Designing a minibinder against a molybdopterin synthase sulfur carrier subunit

How can a small protein cover a patch of nonpolar side chains while also satisfying the charged residues and exposed backbone around it? That is the problem posed by this site on the molybdopterin synthase sulfur carrier subunit from Gemmatimonadota. Every structure and binding outcome here is predicted, and none is measured.

The target sequence: MSLVTVQLFASYAESLGRPTITIPLEAGGTVRDLVENIRSLPGAYVLPESPRVAINRRFASPDQLVDSRDEVALIPPVSGG

The 83-residue starting binder: SRELEVFDGVVIVKDKGELIPVSFFVNLLDSGFYKMALTNNISGTVFVVSTDKDMSDISFEIEEEDEDFVLNATREVLKKILQ

Co-folded model of the target and the binder:
């Protein structure tokens, strides 16, 4: 079990109530697993079906592995502002 | 830190003679710092930046070659949201 720090912006930070959250993730956990764990939080209804996740400055696929050393950001959708 | 205000939008940043659209998402925290996600819409690269309004205390993790671009993009974003 590792702790992943996730940077939140704009509507995500607003709805989740914080600019940063810390999410526990099992060893070998993926972006998909991380997103599922975020969905359990109050205010997570703001997240779309396939949220955009950036890891170390690059958008990541849902299958990409994540650990506590990664710089992770949840990027809101461009449309609908 | 508690979130006071949020901003989003697009700015145009000149980089090596090209005009680059940069999408931004910004949180103003009660510390007086702006935490930003800046996306270069051409390359798809995402930069996370934290700065005061004057860029006197600014931090970001980048490769050396991107430093000027990120500083310019941050400056353009602050100009837009602070006007």
């Amino acid at each position: 079990m590792s702790l992943v720090t996730v940077q939140l912006f704009a509507s995500y930070a607003e709805s989740l109530g914080r600019p940063t959250i810390t999410i526990p993730l099992e060893a070998g956990g993926t972006v998909r697993d991380l997103v599922e764990n975020i969905r359990s939080l109050p205010g997570a209804y703001v997240l779309p079906e396939s949220p955009r996740v950036a890891i170390n400055r690059r958008f990541a696929s849902p299958d990409q592995l994540v650990d506590s050393r990664d710089e992770v950001a949840l990027i809101p959708p461009v449309s609908g502002g | 830190s508690r979130e006071l205000e949020v901003f989003d939008g697009v700015v145009i940043v000149k980089d090596k003679g090209e005009l680059i659209p940069v999408s931004f998402f910004v949180n103003l925290l009660d510390s007086g710092f702006y935490k930003m996600a800046l996306t270069n819409n051409i390359s798809g690269t995402v930069f996370v930046v934290s700065t005061d309004k004057d860029m006197s205390d600014i931090s970001f993790e980048i490769e050396e070659e991107d430093e000027d671009f990120v500083l310019n993009a941050t400056r353009e974003v602050l100009k837009k949201i602070l006007q």

The binder meets the target mainly through four strands, with its Phe25, Asn27, Lys35, Ala37 and Val48 gathered around target Phe9. Each variant carries mutations in the binder and is compared with the reference, the best design so far.

What does p.Ala37Lys do, at a third-strand alanine resting against target Phe9? The variant ranks far lower and is set aside. No reliable complex is predicted, plausibly because a long, charged side chain is costly to bury beside an aromatic ring.

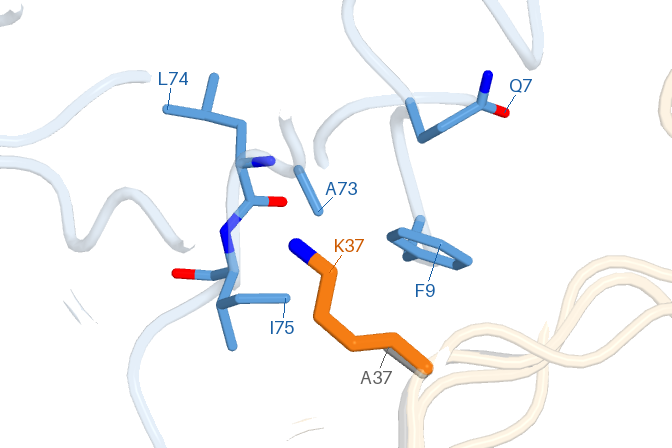
The p.Ala37Lys variant laid onto the earlier pose, with the old side chain gray, the new one orange, and target Gln7, Phe9, Ala73, Leu74 and Ile75 blue. Here and below, any dashes link polar atoms that lie close in one sampled model; some don't hold up in repeat predictions, and the text doesn't count them.

How does p.Phe25Tyr/p.Asn27Tyr/p.Glu61Asp fare? On the second strand, Phe25 contacts target Phe9, Ala10, Ile75 and Pro76, while Asn27 touches target Phe9 and hydrogen-bonds to the target backbone at Leu8 and Ala10. Loop residue Glu61 lies near target Glu71. The combination ranks far lower, with no dependable pose. Burying a hydroxyl or losing the asparagine's bonds could be responsible, but neither is tested alone.

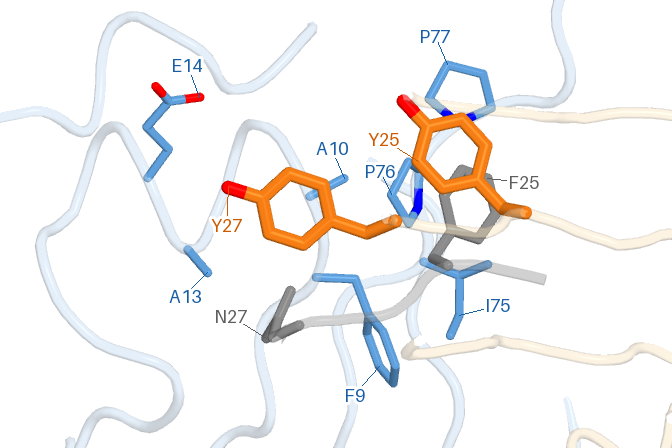
Mutations p.Phe25Tyr/p.Asn27Tyr with target Phe9, Ala10, Ile75 and Pro76.

What about p.Lys35Arg/p.Val48Ser? Third-strand Lys35 hydrogen-bonds to target Gln7, Thr20 and the Pro19 backbone, and both it and fourth-strand Val48 touch target Phe9. This pair ranks lower. Its placement is uncertain, though serine probably covers the ring less well than valine.

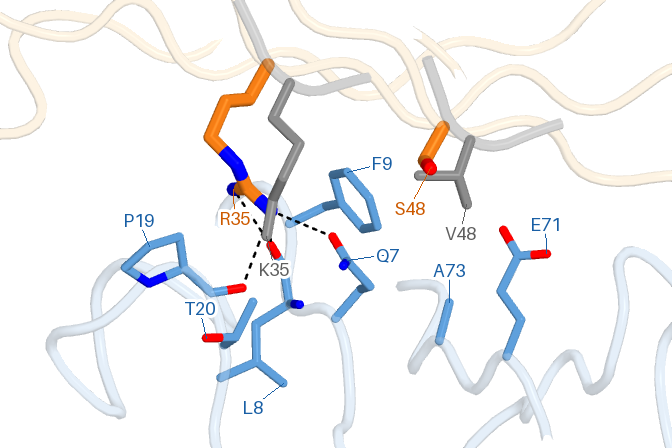
Mutations p.Lys35Arg/p.Val48Ser with target Gln7, Phe9, Pro19 and Thr20.

What follows from p.Thr45Glu, where a fourth-strand threonine only grazes target Arg57? The rank is about unchanged, and the reference stays. Glutamate lies against Arg57 and forms a salt bridge, whose benefit may be offset by the cost of stripping water from both charges.

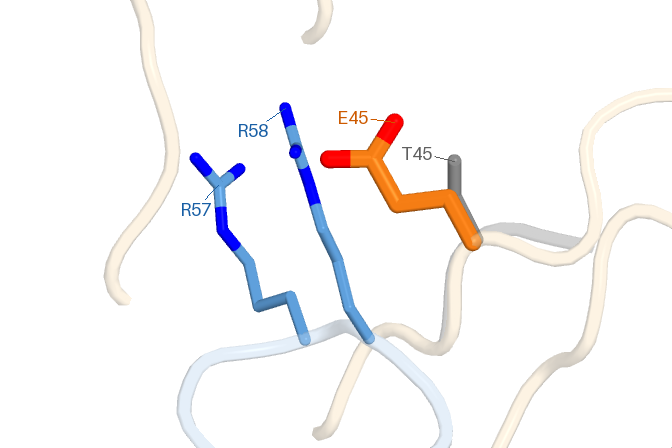
Mutation p.Thr45Glu with target Arg57 and Arg58.

What is the effect of p.Gly44Tyr, at a fourth-strand glycine in faint contact with target Arg57 and Phe59? It ranks far lower and yields no trustworthy complex. The position may lack room for a ring, or need a backbone shape that glycine adopts most easily.

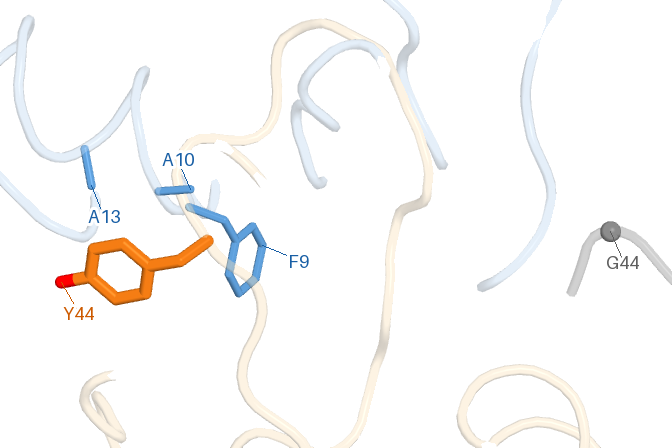
The p.Gly44Tyr variant laid onto the earlier pose, with target Phe9, Ala10 and Ala13.

Where does p.Asn27Phe/p.Thr45Gln/p.Val46Ile land? Asn27 bonds to the target backbone, and Thr45 brushes target Arg57. Fourth-strand Val46 sits against target Ala54 and Phe59 and pairs backbone to backbone with Arg57. The variant ranks far lower, without a reliable pose. Phenylalanine cannot make asparagine's side-chain hydrogen bonds, a possible cause, although the other mutations may contribute.

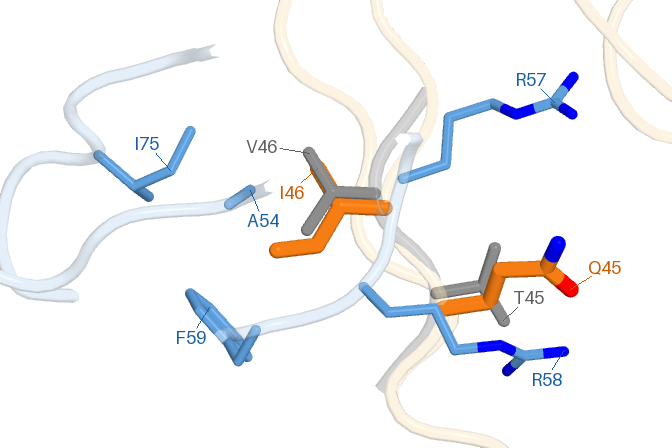
Mutations p.Thr45Gln/p.Val46Ile with target Ala54, Arg57, Arg58 and Phe59.

And p.Val46Pro, at that same valine paired with target Arg57? This too ranks far lower, and the binder cannot be placed with confidence. Proline has no backbone NH and fits strands poorly, so it probably disrupts the pairing.

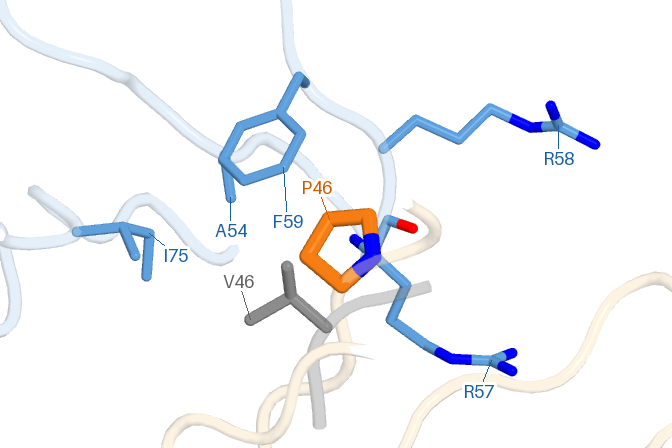
Mutation p.Val46Pro with target Ala54, Arg57 and Phe59.

What does p.Ala37Leu do, at the alanine touching target Phe9? It ranks far higher and becomes the reference. Leucine keeps that contact and reaches target Ala73 and Ile75, apparently filling nonpolar space without lysine's charge. Elsewhere, binder Asp8 gains hydrogen bonds to target Ser79, and binder Leu4 replaces Glu3 against target Ala13.

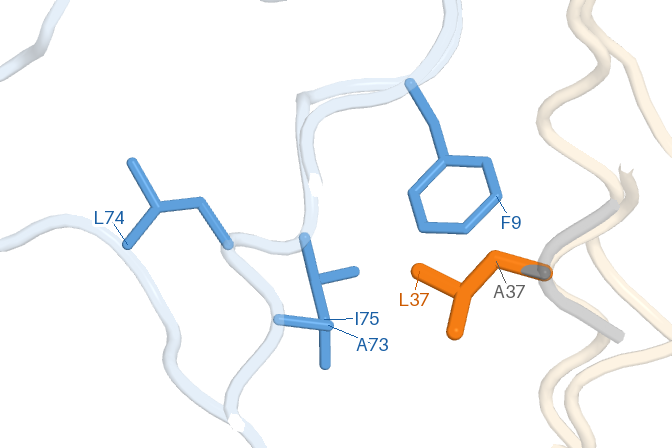
Mutation p.Ala37Leu with target Phe9, Ala73, Leu74 and Ile75.

How does p.Glu63Asp compare, at a loop glutamate with no lasting target contact in this reference? It ranks about level and is not kept. Aspartate merely skims target Arg58, which fits a neutral result.

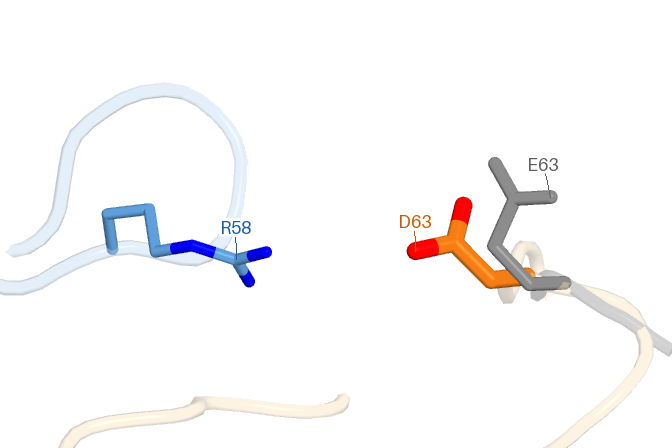
Mutation p.Glu63Asp with target Arg58.

What comes of p.Val6Gly/p.Leu37Ala? First-strand Val6 lies against target Ala10 and Glu14, and Leu37 against target Phe9, Ala73 and Ile75. The pair ranks higher and is carried forward. The Gly6 backbone hydrogen-bonds to target Glu14, Ala37 retains only Phe9, and binder Lys35 takes over from Asn27 in bonding to the backbone of target Leu8. The binder may settle differently, but the contacts do not clearly explain a gain that includes giving up leucine.

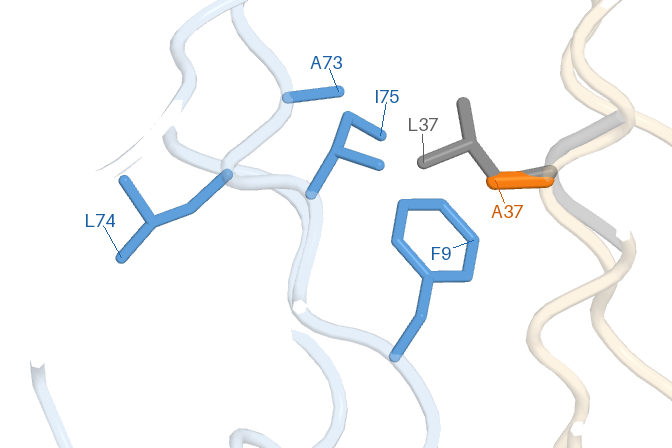
Mutation p.Leu37Ala with target Phe9, Ala73, Leu74 and Ile75.

How does p.Val48Leu/p.Glu61Lys/p.Glu63Asp do? Val48 touches target Phe9, Glu61 sits near the likewise negative target Glu71, and Glu63 now forms a salt bridge with target Arg57. Ranking higher, this variant becomes the reference. Leu48 extends to target Glu71 and Ala73, Lys61 grazes target Arg57 and Glu71, and Asp63 preserves the bridge. Fuller packing and relief of charge repulsion are both plausible contributors.

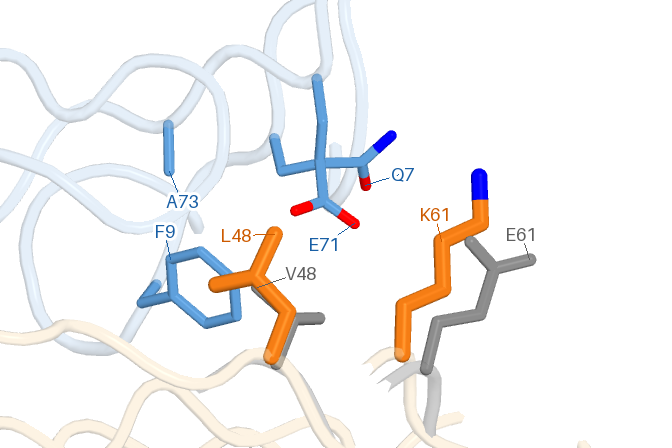
Mutations p.Val48Leu/p.Glu61Lys with target Gln7, Phe9, Glu71 and Ala73.

What happens with p.Glu3Ile/p.Gly6Val? Loop residue Glu3 has no persistent target partner, while the Gly6 backbone bonds to target Glu14. The result ranks higher, and both mutations are kept. Ile3 settles against target Ala13, Arg18 and Pro19, and Val6 again covers target Ala10 and Glu14. Added nonpolar contact probably helps, though neither mutation can be credited alone.

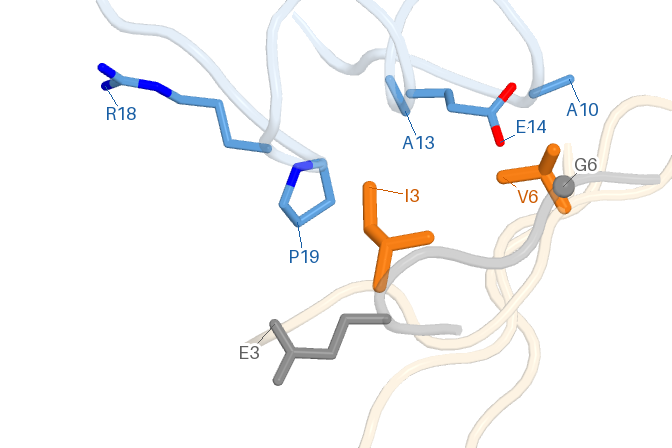
Mutations p.Glu3Ile/p.Gly6Val with target Ala10, Ala13, Glu14, Arg18 and Pro19.

Where does p.Val46Gln/p.Leu48Asn stand? Val46 contacts target Ala54, Arg57 and Phe59, and Leu48 contacts target Phe9, Glu71 and Ala73. The variant ranks far lower. Gln46 keeps valine's partners and adds target Ile75, but Asn48 trades its packing for a hydrogen bond to Glu71, and binder Phe25 loses target Phe9. Polar amides seem ill suited to this largely nonpolar surface.

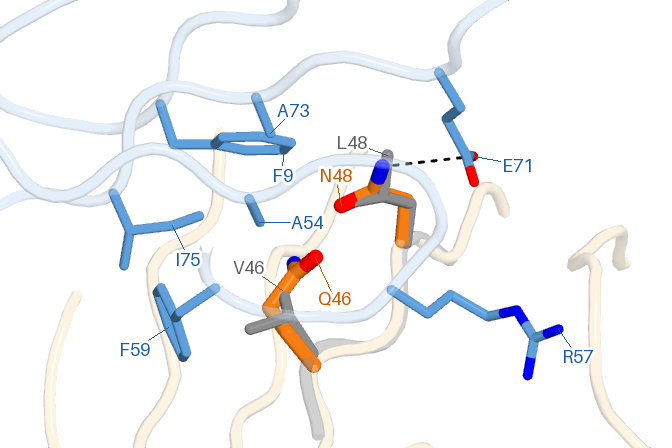
Mutations p.Val46Gln/p.Leu48Asn with target Phe9, Ala54, Phe59, Glu71 and Ala73.

What about p.Val26Leu, at a second-strand valine that scarcely reaches target Ala10? The rank hardly moves, so valine stays. Leucine makes only glancing contact with target Phe9 and Ala10, suggesting that this side chain contributes little to the interface.

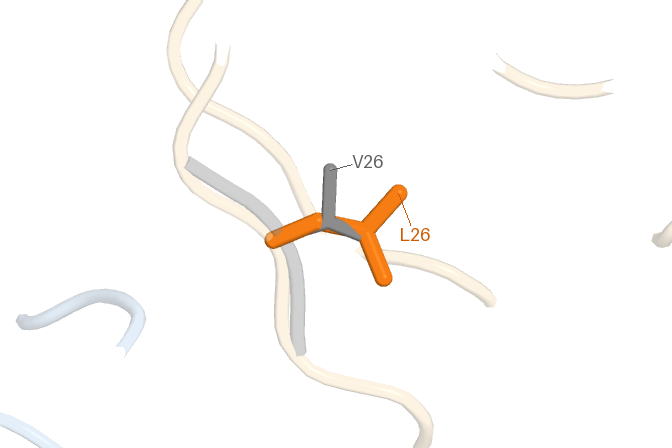
Mutation p.Val26Leu, with no target residue near enough to be drawn.

How does p.Val46Gln/p.Asp63Gln fare? Val46 rests on target Ala54, Arg57 and Phe59, and Asp63 pairs with the charge of Arg57. Together the mutations rank far lower. Gln46 exchanges target Phe59 for Ile75, Gln63 loses the salt bridge, and binder Asp8 lets go of target Ser79. Binder Asp66 supplies a replacement bridge, so suspicion falls on Gln46, though it is not isolated.

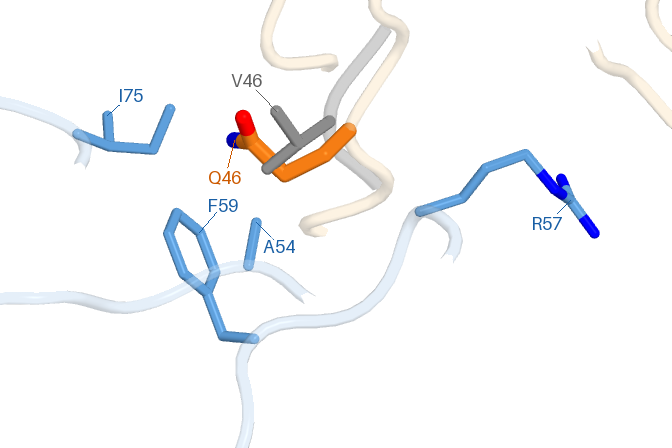
Mutation p.Val46Gln with target Ala54, Arg57, Phe59 and Ile75.

What results from p.Ile3Val/p.Asp8Leu/p.Leu48Val? Ile3 touches target Ala13, Arg18 and Pro19, first-strand Asp8 hydrogen-bonds to target Ser79, and Leu48 spans target Phe9, Glu71 and Ala73. This set ranks far lower. Of those target partners, Val3 keeps only Pro19 and Val48 only Phe9, while binder Leu8 finds no stable contact. Thinner packing and lost hydrogen bonds may both matter.

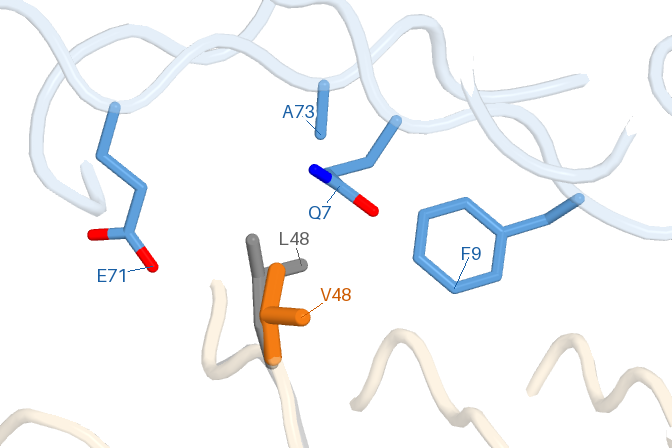
Mutation p.Leu48Val with target Gln7, Phe9, Glu71 and Ala73.

What does p.Val6Lys do, at the valine against target Ala10 and Glu14? It ranks lower. Lysine keeps both contacts and adds a salt bridge to Glu14, but binder Phe25 loses target Phe9 and binder Asp8 loses part of its hold on target Ser79. Those losses may outweigh the new charge pair.

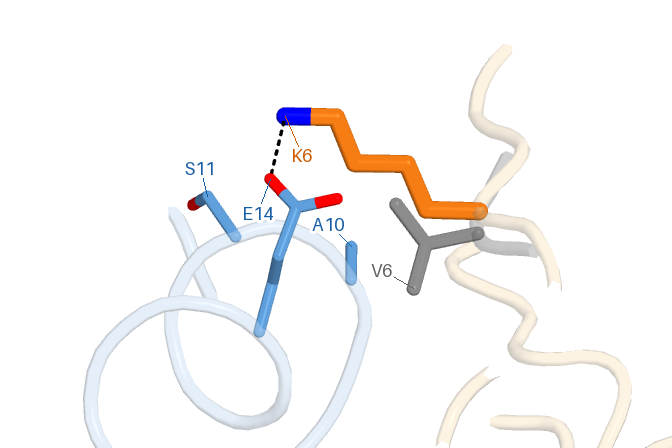
Mutation p.Val6Lys with target Ala10, Ser11 and Glu14.

Which design is best overall? It is the reference established by p.Glu3Ile/p.Gly6Val, which ranks far higher than the start and has a confidently predicted interface. With positions 6 and 37 back at their starting residues, its net change is p.Glu3Ile/p.Val48Leu/p.Glu61Lys/p.Glu63Asp.

Its sequence: SRILEVFDGVVIVKDKGELIPVSFFVNLLDSGFYKMALTNNISGTVFLVSTDKDMSDISFKIDEEDEDFVLNATREVLKKILQ

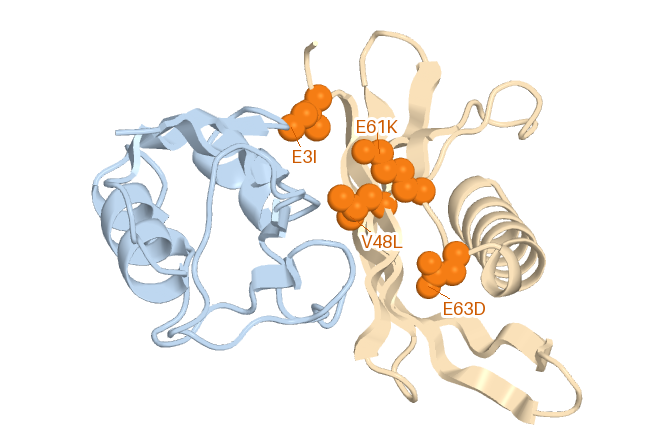
The final complex, with the target pale blue, the binder pale orange and side chains that differ from the start as orange spheres.

So what does this target want from a binder? The predictions favor nonpolar cover around target Phe9, supplied by binder Phe25, Leu48 and either alanine or leucine at 37, depending on the rest of the design. They favor valine at binder position 46, lying against target Ala54 and Phe59 with its backbone paired to Arg57, and binder Ile3 and Val6 along the target stretch from Ala10 to Pro19. Around this packing, the best model gives polar groups specific partners: binder Asn27 meets the target backbone, while binder Asp8, Lys35 and Asp63 meet target Ser79, Gln7 and Arg57, respectively.

The predictions disfavor lysine at binder positions 6 and 37, tyrosine at 44 and proline at 46. Less certainly, since the evidence comes from combined mutations, they also disfavor aromatic rings at 27 and polar side chains at 46 or 48. An extra salt bridge alone is no assurance of stronger predicted binding.